# Reshaping a nanobody against an ArsR family regulator

The target is a bacterial transcriptional regulator of the ArsR family, possibly just one domain of it. Its site combines helical surface with neighboring loops.

Target sequence: MMSHEGELYRQHVRLSLLRCLVKAADYSLNDSILCDMLRAVRFSVTRDQVRGELYWLAEQGLLRIETYDTITVAVLTERGQDVAIGTASHPGIKRPSAR

Starting nanobody: EVQLVESGGGLVQAGDSLRLSCTASGRTSDINYVAWFRQAPGKEREFVSVIQLFLEITDYADSVRGRFSISADSAKNTVYLQMNSLKPEDTAVYYCAVSSGFVFLGLVSESDFDHWGQGTQVTVSS

In silico complex, binder last:
Amino acid sequence: MMSHEGELYRQHVRLSLLRCLVKAADYSLNDSILCDMLRAVRFSVTRDQVRGELYWLAEQGLLRIETYDTITVAVLTERGQDVAIGTASHPGIKRPSAR
Amino acid sequence: EVQLVESGGGLVQAGDSLRLSCTASGRTSDINYVAWFRQAPGKEREFVSVIQLFLEITDYADSVRGRFSISADSAKNTVYLQMNSLKPEDTAVYYCAVSSGFVFLGLVSESDFDHWGQGTQVTVSS
Repeated sequence: MMSHEGELYRQHVRLSLLRCLVKAADYSLNDSILCDMLRAVRFSVTRDQVRGELYWLAEQGLLRIETYDTITVAVLTERGQDVAIGTASHPGIKRPSAR
Repeated sequence: EVQLVESGGGLVQAGDSLRLSCTASGRTSDINYVAWFRQAPGKEREFVSVIQLFLEITDYADSVRGRFSISADSAKNTVYLQMNSLKPEDTAVYYCAVSSGFVFLGLVSESDFDHWGQGTQVTVSS
């Protein structure tokens, strides 16, 4: 149980998901692809964990979710784009310029 | 296998700017993170800044936040550290280092990094 380190890790995962979406042509990727991308940069995450973070990010208005059968598609909002590139901040998401 | 060469160091006045470069050669495809560390005379080496190359996610030590900026040019296999508003306290040998693994941003440690450069001296006179 690593409450502080767990929170930092989750904030890092959240920023990374937003940055993956910024790189996508339509600001849109499904949970399976996002999981693969995070694992490629050495995060230790499962698809369920990624989906959970996507729902959390959607609740914050940073992306929206479209569900097709068992596939969860994340689509970045304008506000999500601002947070991803650092022109806006969100307390649950890692910033490049940490205090 | 991987070679890192730092450059851009020198002697400057307080308030000046410098840009350091770290150029990687050899087997660079596995590099995930690049960091700058520095070591002042008589002190332990300390973290300065880090970038995750693919997503370009960055972090900084509190002592340099707002003054230093890390960036990457993947076409040149080069990472830069732009150092503005330099202070005498920034005097140190600056090292770049790379990791092929995961680096926990917010808890960056020297042990996270697999390969190190030889360092470049930055001296800031008052």

Numbering runs sequentially along each chain, with no antibody scheme. Every structure and effect here comes from prediction, and no binding was measured. Each round mutates the nanobody's running best and is compared with it.

## Round 1: F102S

What happens when serine replaces F102 in CDR3? The predicted effect is strongly negative. The ring lies against target Y9, H12, R42 and F43, and without it the nanobody cannot be placed reliably. Serine is probably too small and polar for this largely aromatic patch.

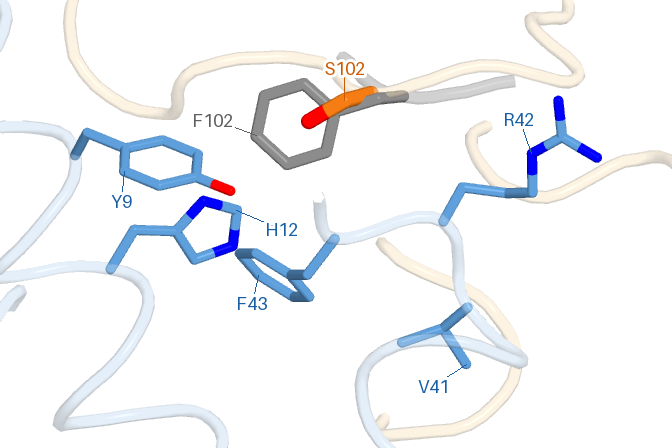
F102S near target Y9, H12, R42 and F43, with the old side chain gray, the new one orange and target residues blue. Here and below, any dashes link polar atoms that lie close in one sampled model; the text follows the consensus of the predictions, so the two can differ.

## Round 2: F54Y and L105W

How do larger side chains fare in CDR2 and CDR3? Their predicted effect is negative. F54 touches target K23, M37 and V41, while L105 meets target H12 and K94. The mutant's placement is uncertain, and either the added hydroxyl or the bulky indole could be responsible.

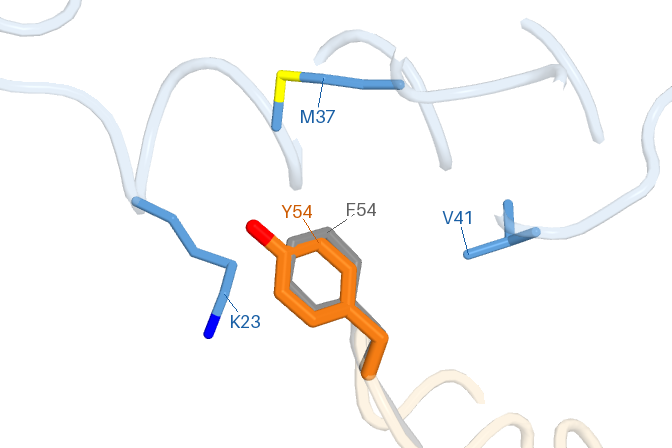
F54Y beside target K23, M37 and V41.

## Round 3: D30E

What does lengthening this CDR1 acid do? The predicted effect is neutral. Neither side chain keeps steady contact with the target, so the starting design remains the running best.

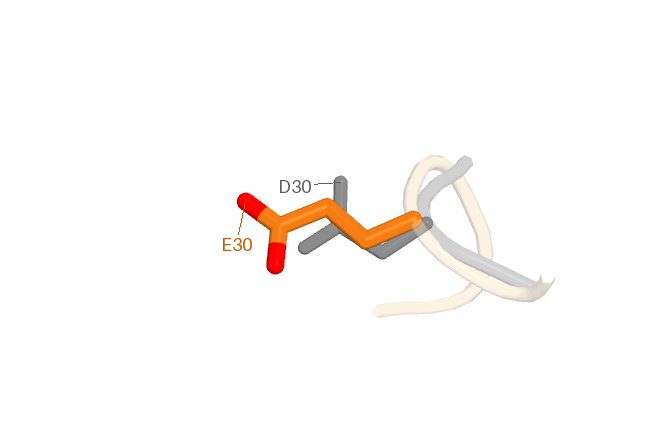
D30E, with no target residue close enough to draw.

## Round 4: D59N and F104I

What follows from neutralizing D59 in CDR2 and removing the ring of F104 in CDR3? A large negative effect is predicted. D59 forms a salt bridge with target K94, and F104 covers target E5, L8 and Y9. No dependable complex emerges, perhaps because the charge is gone, the flat surface is gone, or both.

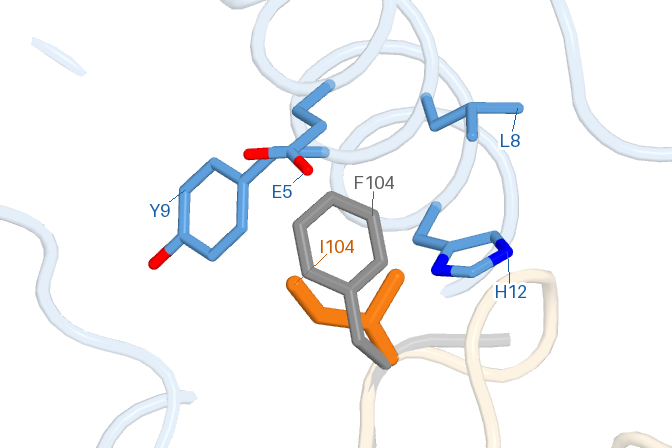
F104I near target E5, L8, Y9 and H12.

## Round 5: I57Q and D59L

Suppose one CDR2 position turns polar and another nonpolar? The predicted effect is heavily negative, and the docking becomes uncertain. Glutamine puts an amide where I57 rests against target L15, S16 and R19, while leucine cannot pair with the charge of target K94. Their shares cannot be separated.

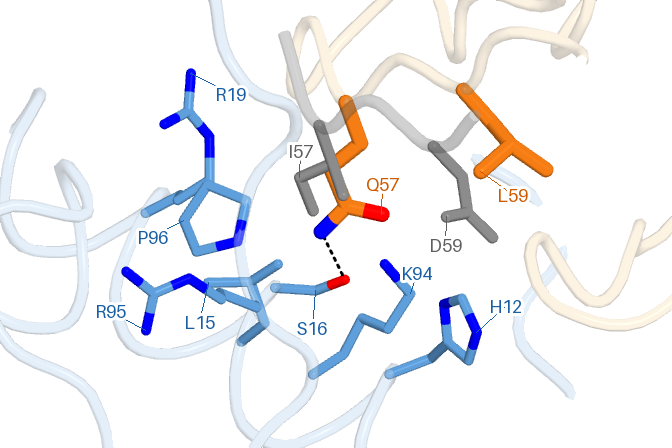
I57Q and D59L near target L15, S16, R19 and K94.

## Round 6: D30E and F104Y

How does D30E fare alongside a tyrosine at 104? The predicted effect is positive, and both mutations enter the running best. E30 now grazes target R42, while Y104 keeps the ring against target L8 and Y9 but leaves E5.

Hydrogen bonds appear from framework R65 to target S97 and from the L105 backbone to target H12. Meanwhile, I57 loses target S16 and F102 loses target R42. Since D30E alone was neutral, the tyrosine probably matters, though the two may cooperate.

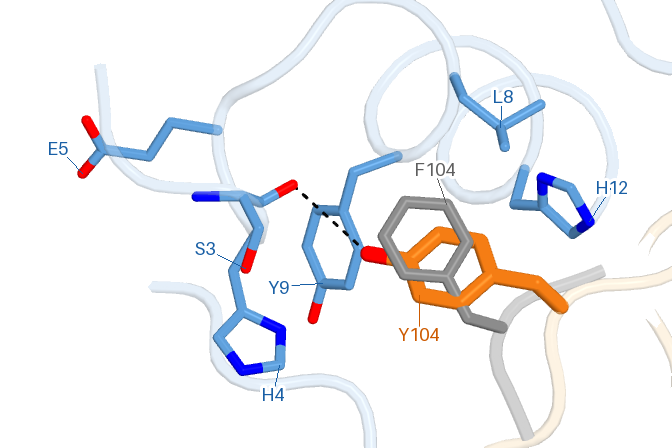
F104Y near target E5, L8, Y9 and H12.

## Round 7: F102L

What if position 102 stays hydrophobic but gives up its ring? This has a negative predicted effect. Leucine retains target Y9 and F43 but no longer reaches H12. L105 also loses its backbone hydrogen bond to that histidine, while gaining contact with target K94. The looser hold on the histidine may explain the cost.

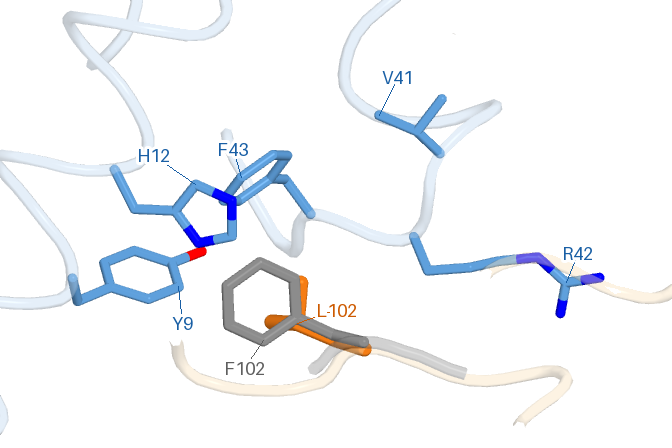
F102L among target Y9, H12, R42 and F43.

## Round 8: L105S

What does a small polar residue do at 105? The predicted effect is sharply negative, with no trustworthy binding geometry. L105 both leans on target H12 and hydrogen-bonds to it through the backbone. Serine could still offer that backbone, so the missing nonpolar surface is the likelier cause.

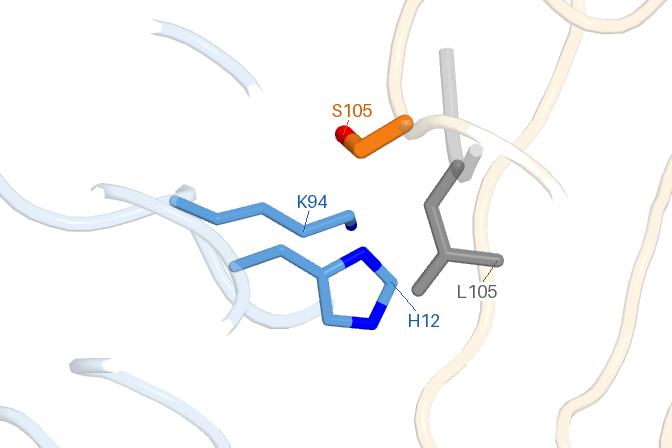
L105S beside target H12 and K94.

## Round 9: I57S and L105F

What comes of shrinking I57 while enlarging L105? The pair has a large negative predicted effect and leaves the complex ill-defined. Serine removes hydrocarbon from beside target L15 and R19, and phenylalanine may crowd target H12. Either could be enough.

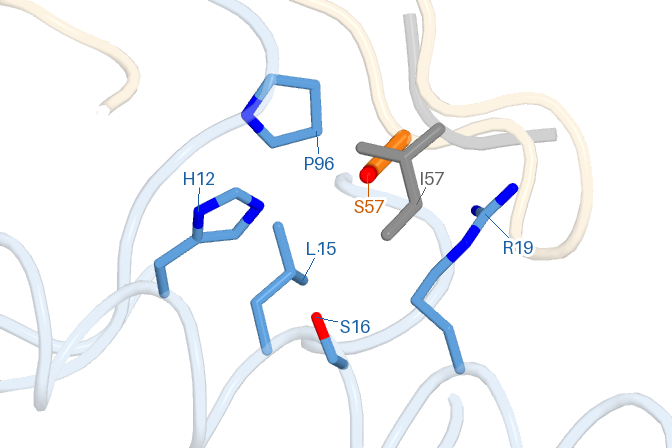
I57S near target H12, L15, S16 and R19.

## Round 10: Y104S and L105P

How does CDR3 respond to serine and proline side by side? The predicted effect is negative. S104 gives up the tyrosine's contacts with target L8 and Y9, although P105 still touches target H12 and adds K94.

The backbone hydrogen bond from 105 disappears, as do the bonds from T58 and R65 to target S97 and the contact of L107 with target L8. I57 picks up target H12, S16 and K94, apparently without making up the loss.

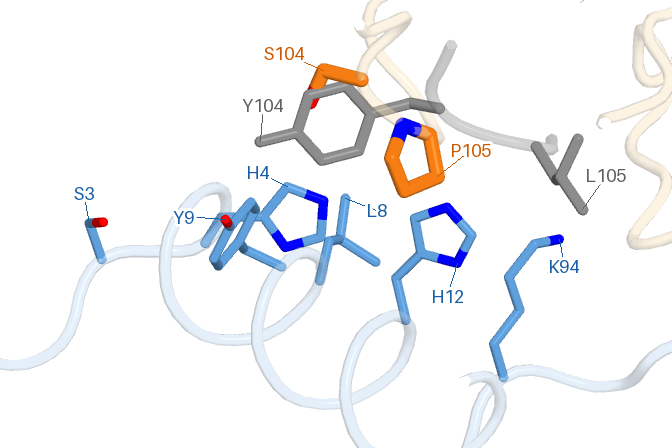
Y104S and L105P near target L8, Y9, H12 and K94.

## Round 11: D59G and F102I

What about glycine at 59 with isoleucine at 102? The effect is predicted to be strongly negative, and no reliable pose remains. In the running best, D59 hydrogen-bonds to target S97, which glycine has no side chain to do. Isoleucine may also fit target Y9, H12 and F43 less well than a ring.

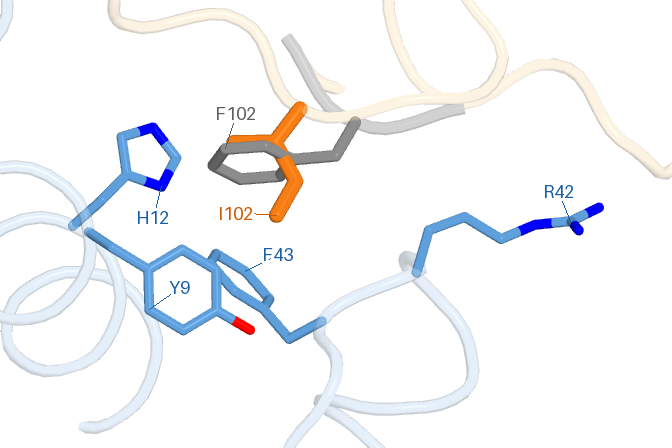
F102I near target Y9, H12, R42 and F43.

## Round 12: T58L

What happens when this CDR2 threonine becomes leucine? A positive effect is predicted, and L58 joins the running best. The backbone-to-backbone hydrogen bond with target S97 survives, while the threonine's side-chain bond gives way to contact with target R99. Leucine plausibly suits the hydrocarbon stretch of that arginine.

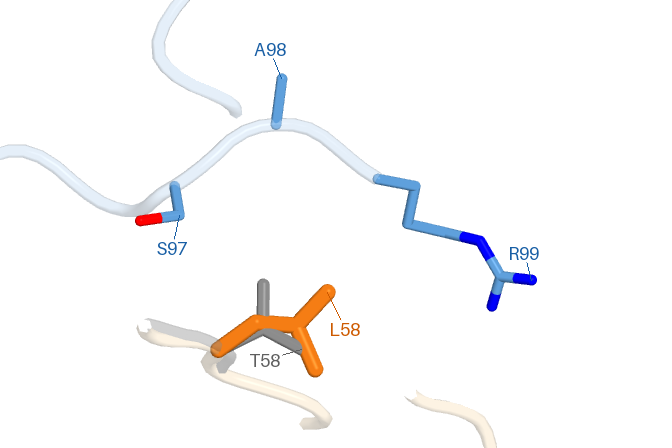
T58L alongside target S97, A98 and R99.

## Round 13: I57L and F102T

How do an isomer at 57 and a threonine at 102 fare together? Their predicted effect is very negative, leaving the nanobody's position in doubt. Leucine changes the branching next to target L15 and R19, and threonine strips the ring from target Y9, H12 and F43. The latter resembles F102S, but neither mutation is tested alone.

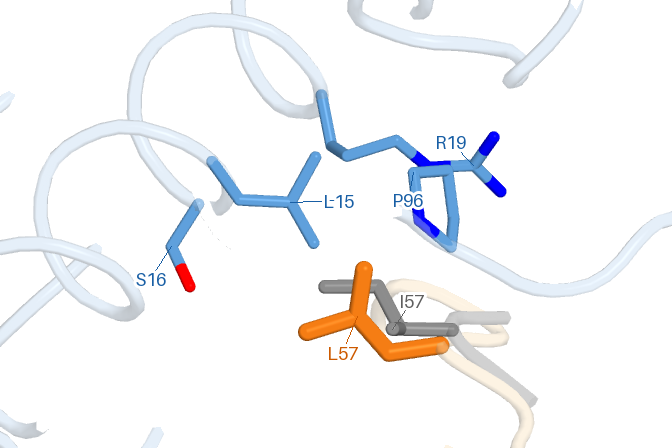
I57L near target L15, S16, R19 and P96.

## Round 14: D59H and S100E

What if CDR2 loses an acid and CDR3 gains one? The predicted effect is negative by a wide margin. D59 hydrogen-bonds to target S97, and the S100 backbone to target R42. Both replacements are larger and might disturb those bonds, but the mutant docks too uncertainly to tell.

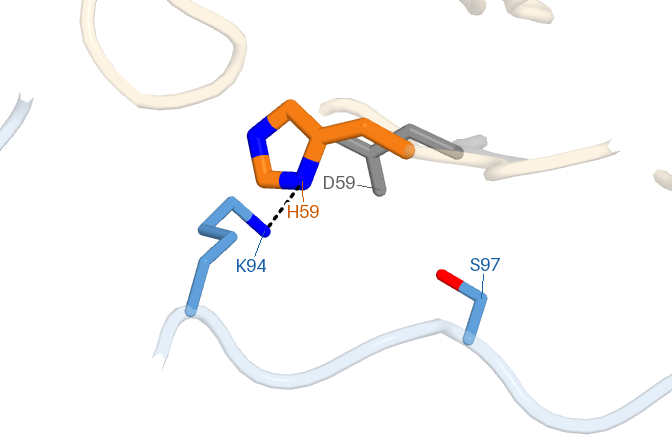
D59H beside target K94 and S97.

## Round 15: I57T

What does a similarly branched but polar residue do at 57? Its predicted effect is severely negative. Threonine keeps target L15 but loses R19, and the pose shifts. Neighboring E56 loses its backbone hydrogen bond to target R19, and L58 parts from target S97 and R99. Isoleucine's nonpolar bulk seems to hold this whole stretch in place.

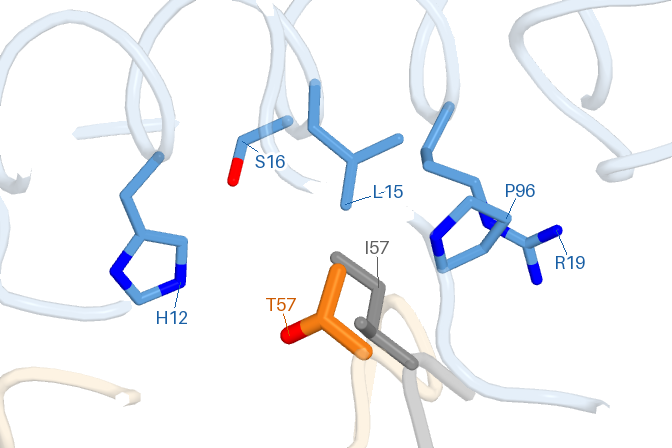
I57T near target L15, S16 and R19.

## Round 16: E56D and F102L

How does F102L fare with a shorter acid at 56 in CDR2? Together they have a positive predicted effect, and both enter the running best. D56 keeps the backbone bond to target R19 and adds a salt bridge to target R99. L102 touches target Y9, R42 and F43, leaving H12.

Y104 now meets that histidine as the L105 side chain leaves it. The L105 backbone gains a bond to target K94, and L55 reaches target V41. F102L alone was negative in an earlier background, so the salt bridge is a plausible source of the gain, though E56D is never isolated.

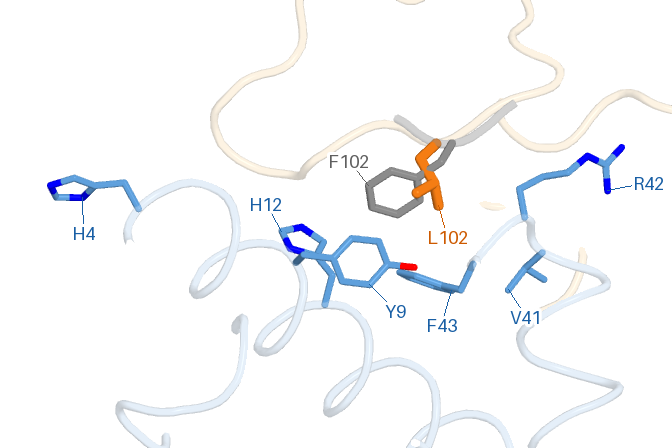
F102L among target Y9, H12, R42 and F43.

## Round 17: I57D and V103E

What do acids at 57 and 103 bring? A large negative effect is predicted, with no convincing complex. I57 rests on target L15 and R19, whereas V103 in CDR3 only brushes target H12. Burying a charge at 57 is probably costly even beside an arginine, but the glutamate may contribute too.

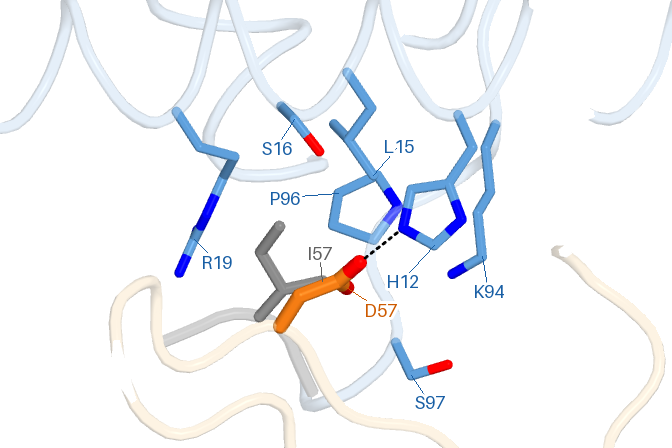
I57D near target L15, S16, R19 and K94.

## What this target wants

The overall best comes from round 16 and carries D30E, E56D, T58L, F102L and F104Y. Relative to the start, their combined predicted effect is strongly positive, and the interface is modelled with confidence.

Final nanobody: EVQLVESGGGLVQAGDSLRLSCTASGRTSEINYVAWFRQAPGKEREFVSVIQLFLDILDYADSVRGRFSISADSAKNTVYLQMNSLKPEDTAVYYCAVSSGLVYLGLVSESDFDHWGQGTQVTVSS

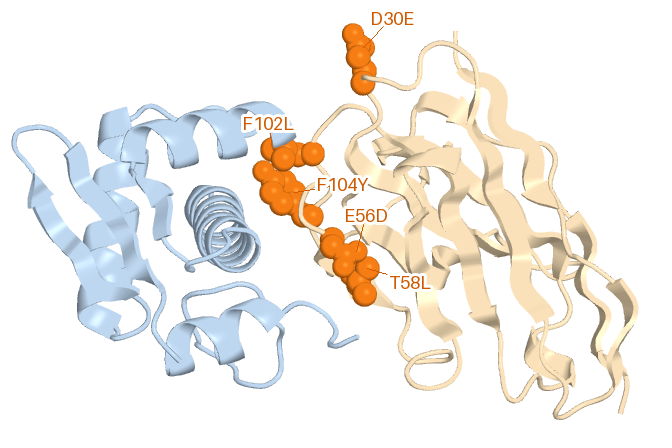
The final complex, with the target pale blue, the nanobody pale orange and side chains that differ from the start as orange spheres.

In CDR2, the predictions favor nonpolar side chains against the target's helices: F54 and L55 around target C20, M37 and V41, and especially I57 against target L15 and R19. Toward the target's terminal loop, they favor L58 and a short acid at 56, both meeting target R99. D59 is worth keeping for its bond to target S97, although it was only ever replaced alongside another mutation.

In CDR3, they favor a sizeable hydrophobe at 102 against target Y9 and F43, with leucine doing well only in the final context. Tyrosine suits position 104, over target L8, Y9 and H12, and leucine suits 105, beside target H12 and K94.

The predictions argue most clearly against small polar residues at 57, 102 and 105. Paired mutations also cast doubt on large rings at 105 and on removing the ring at 104.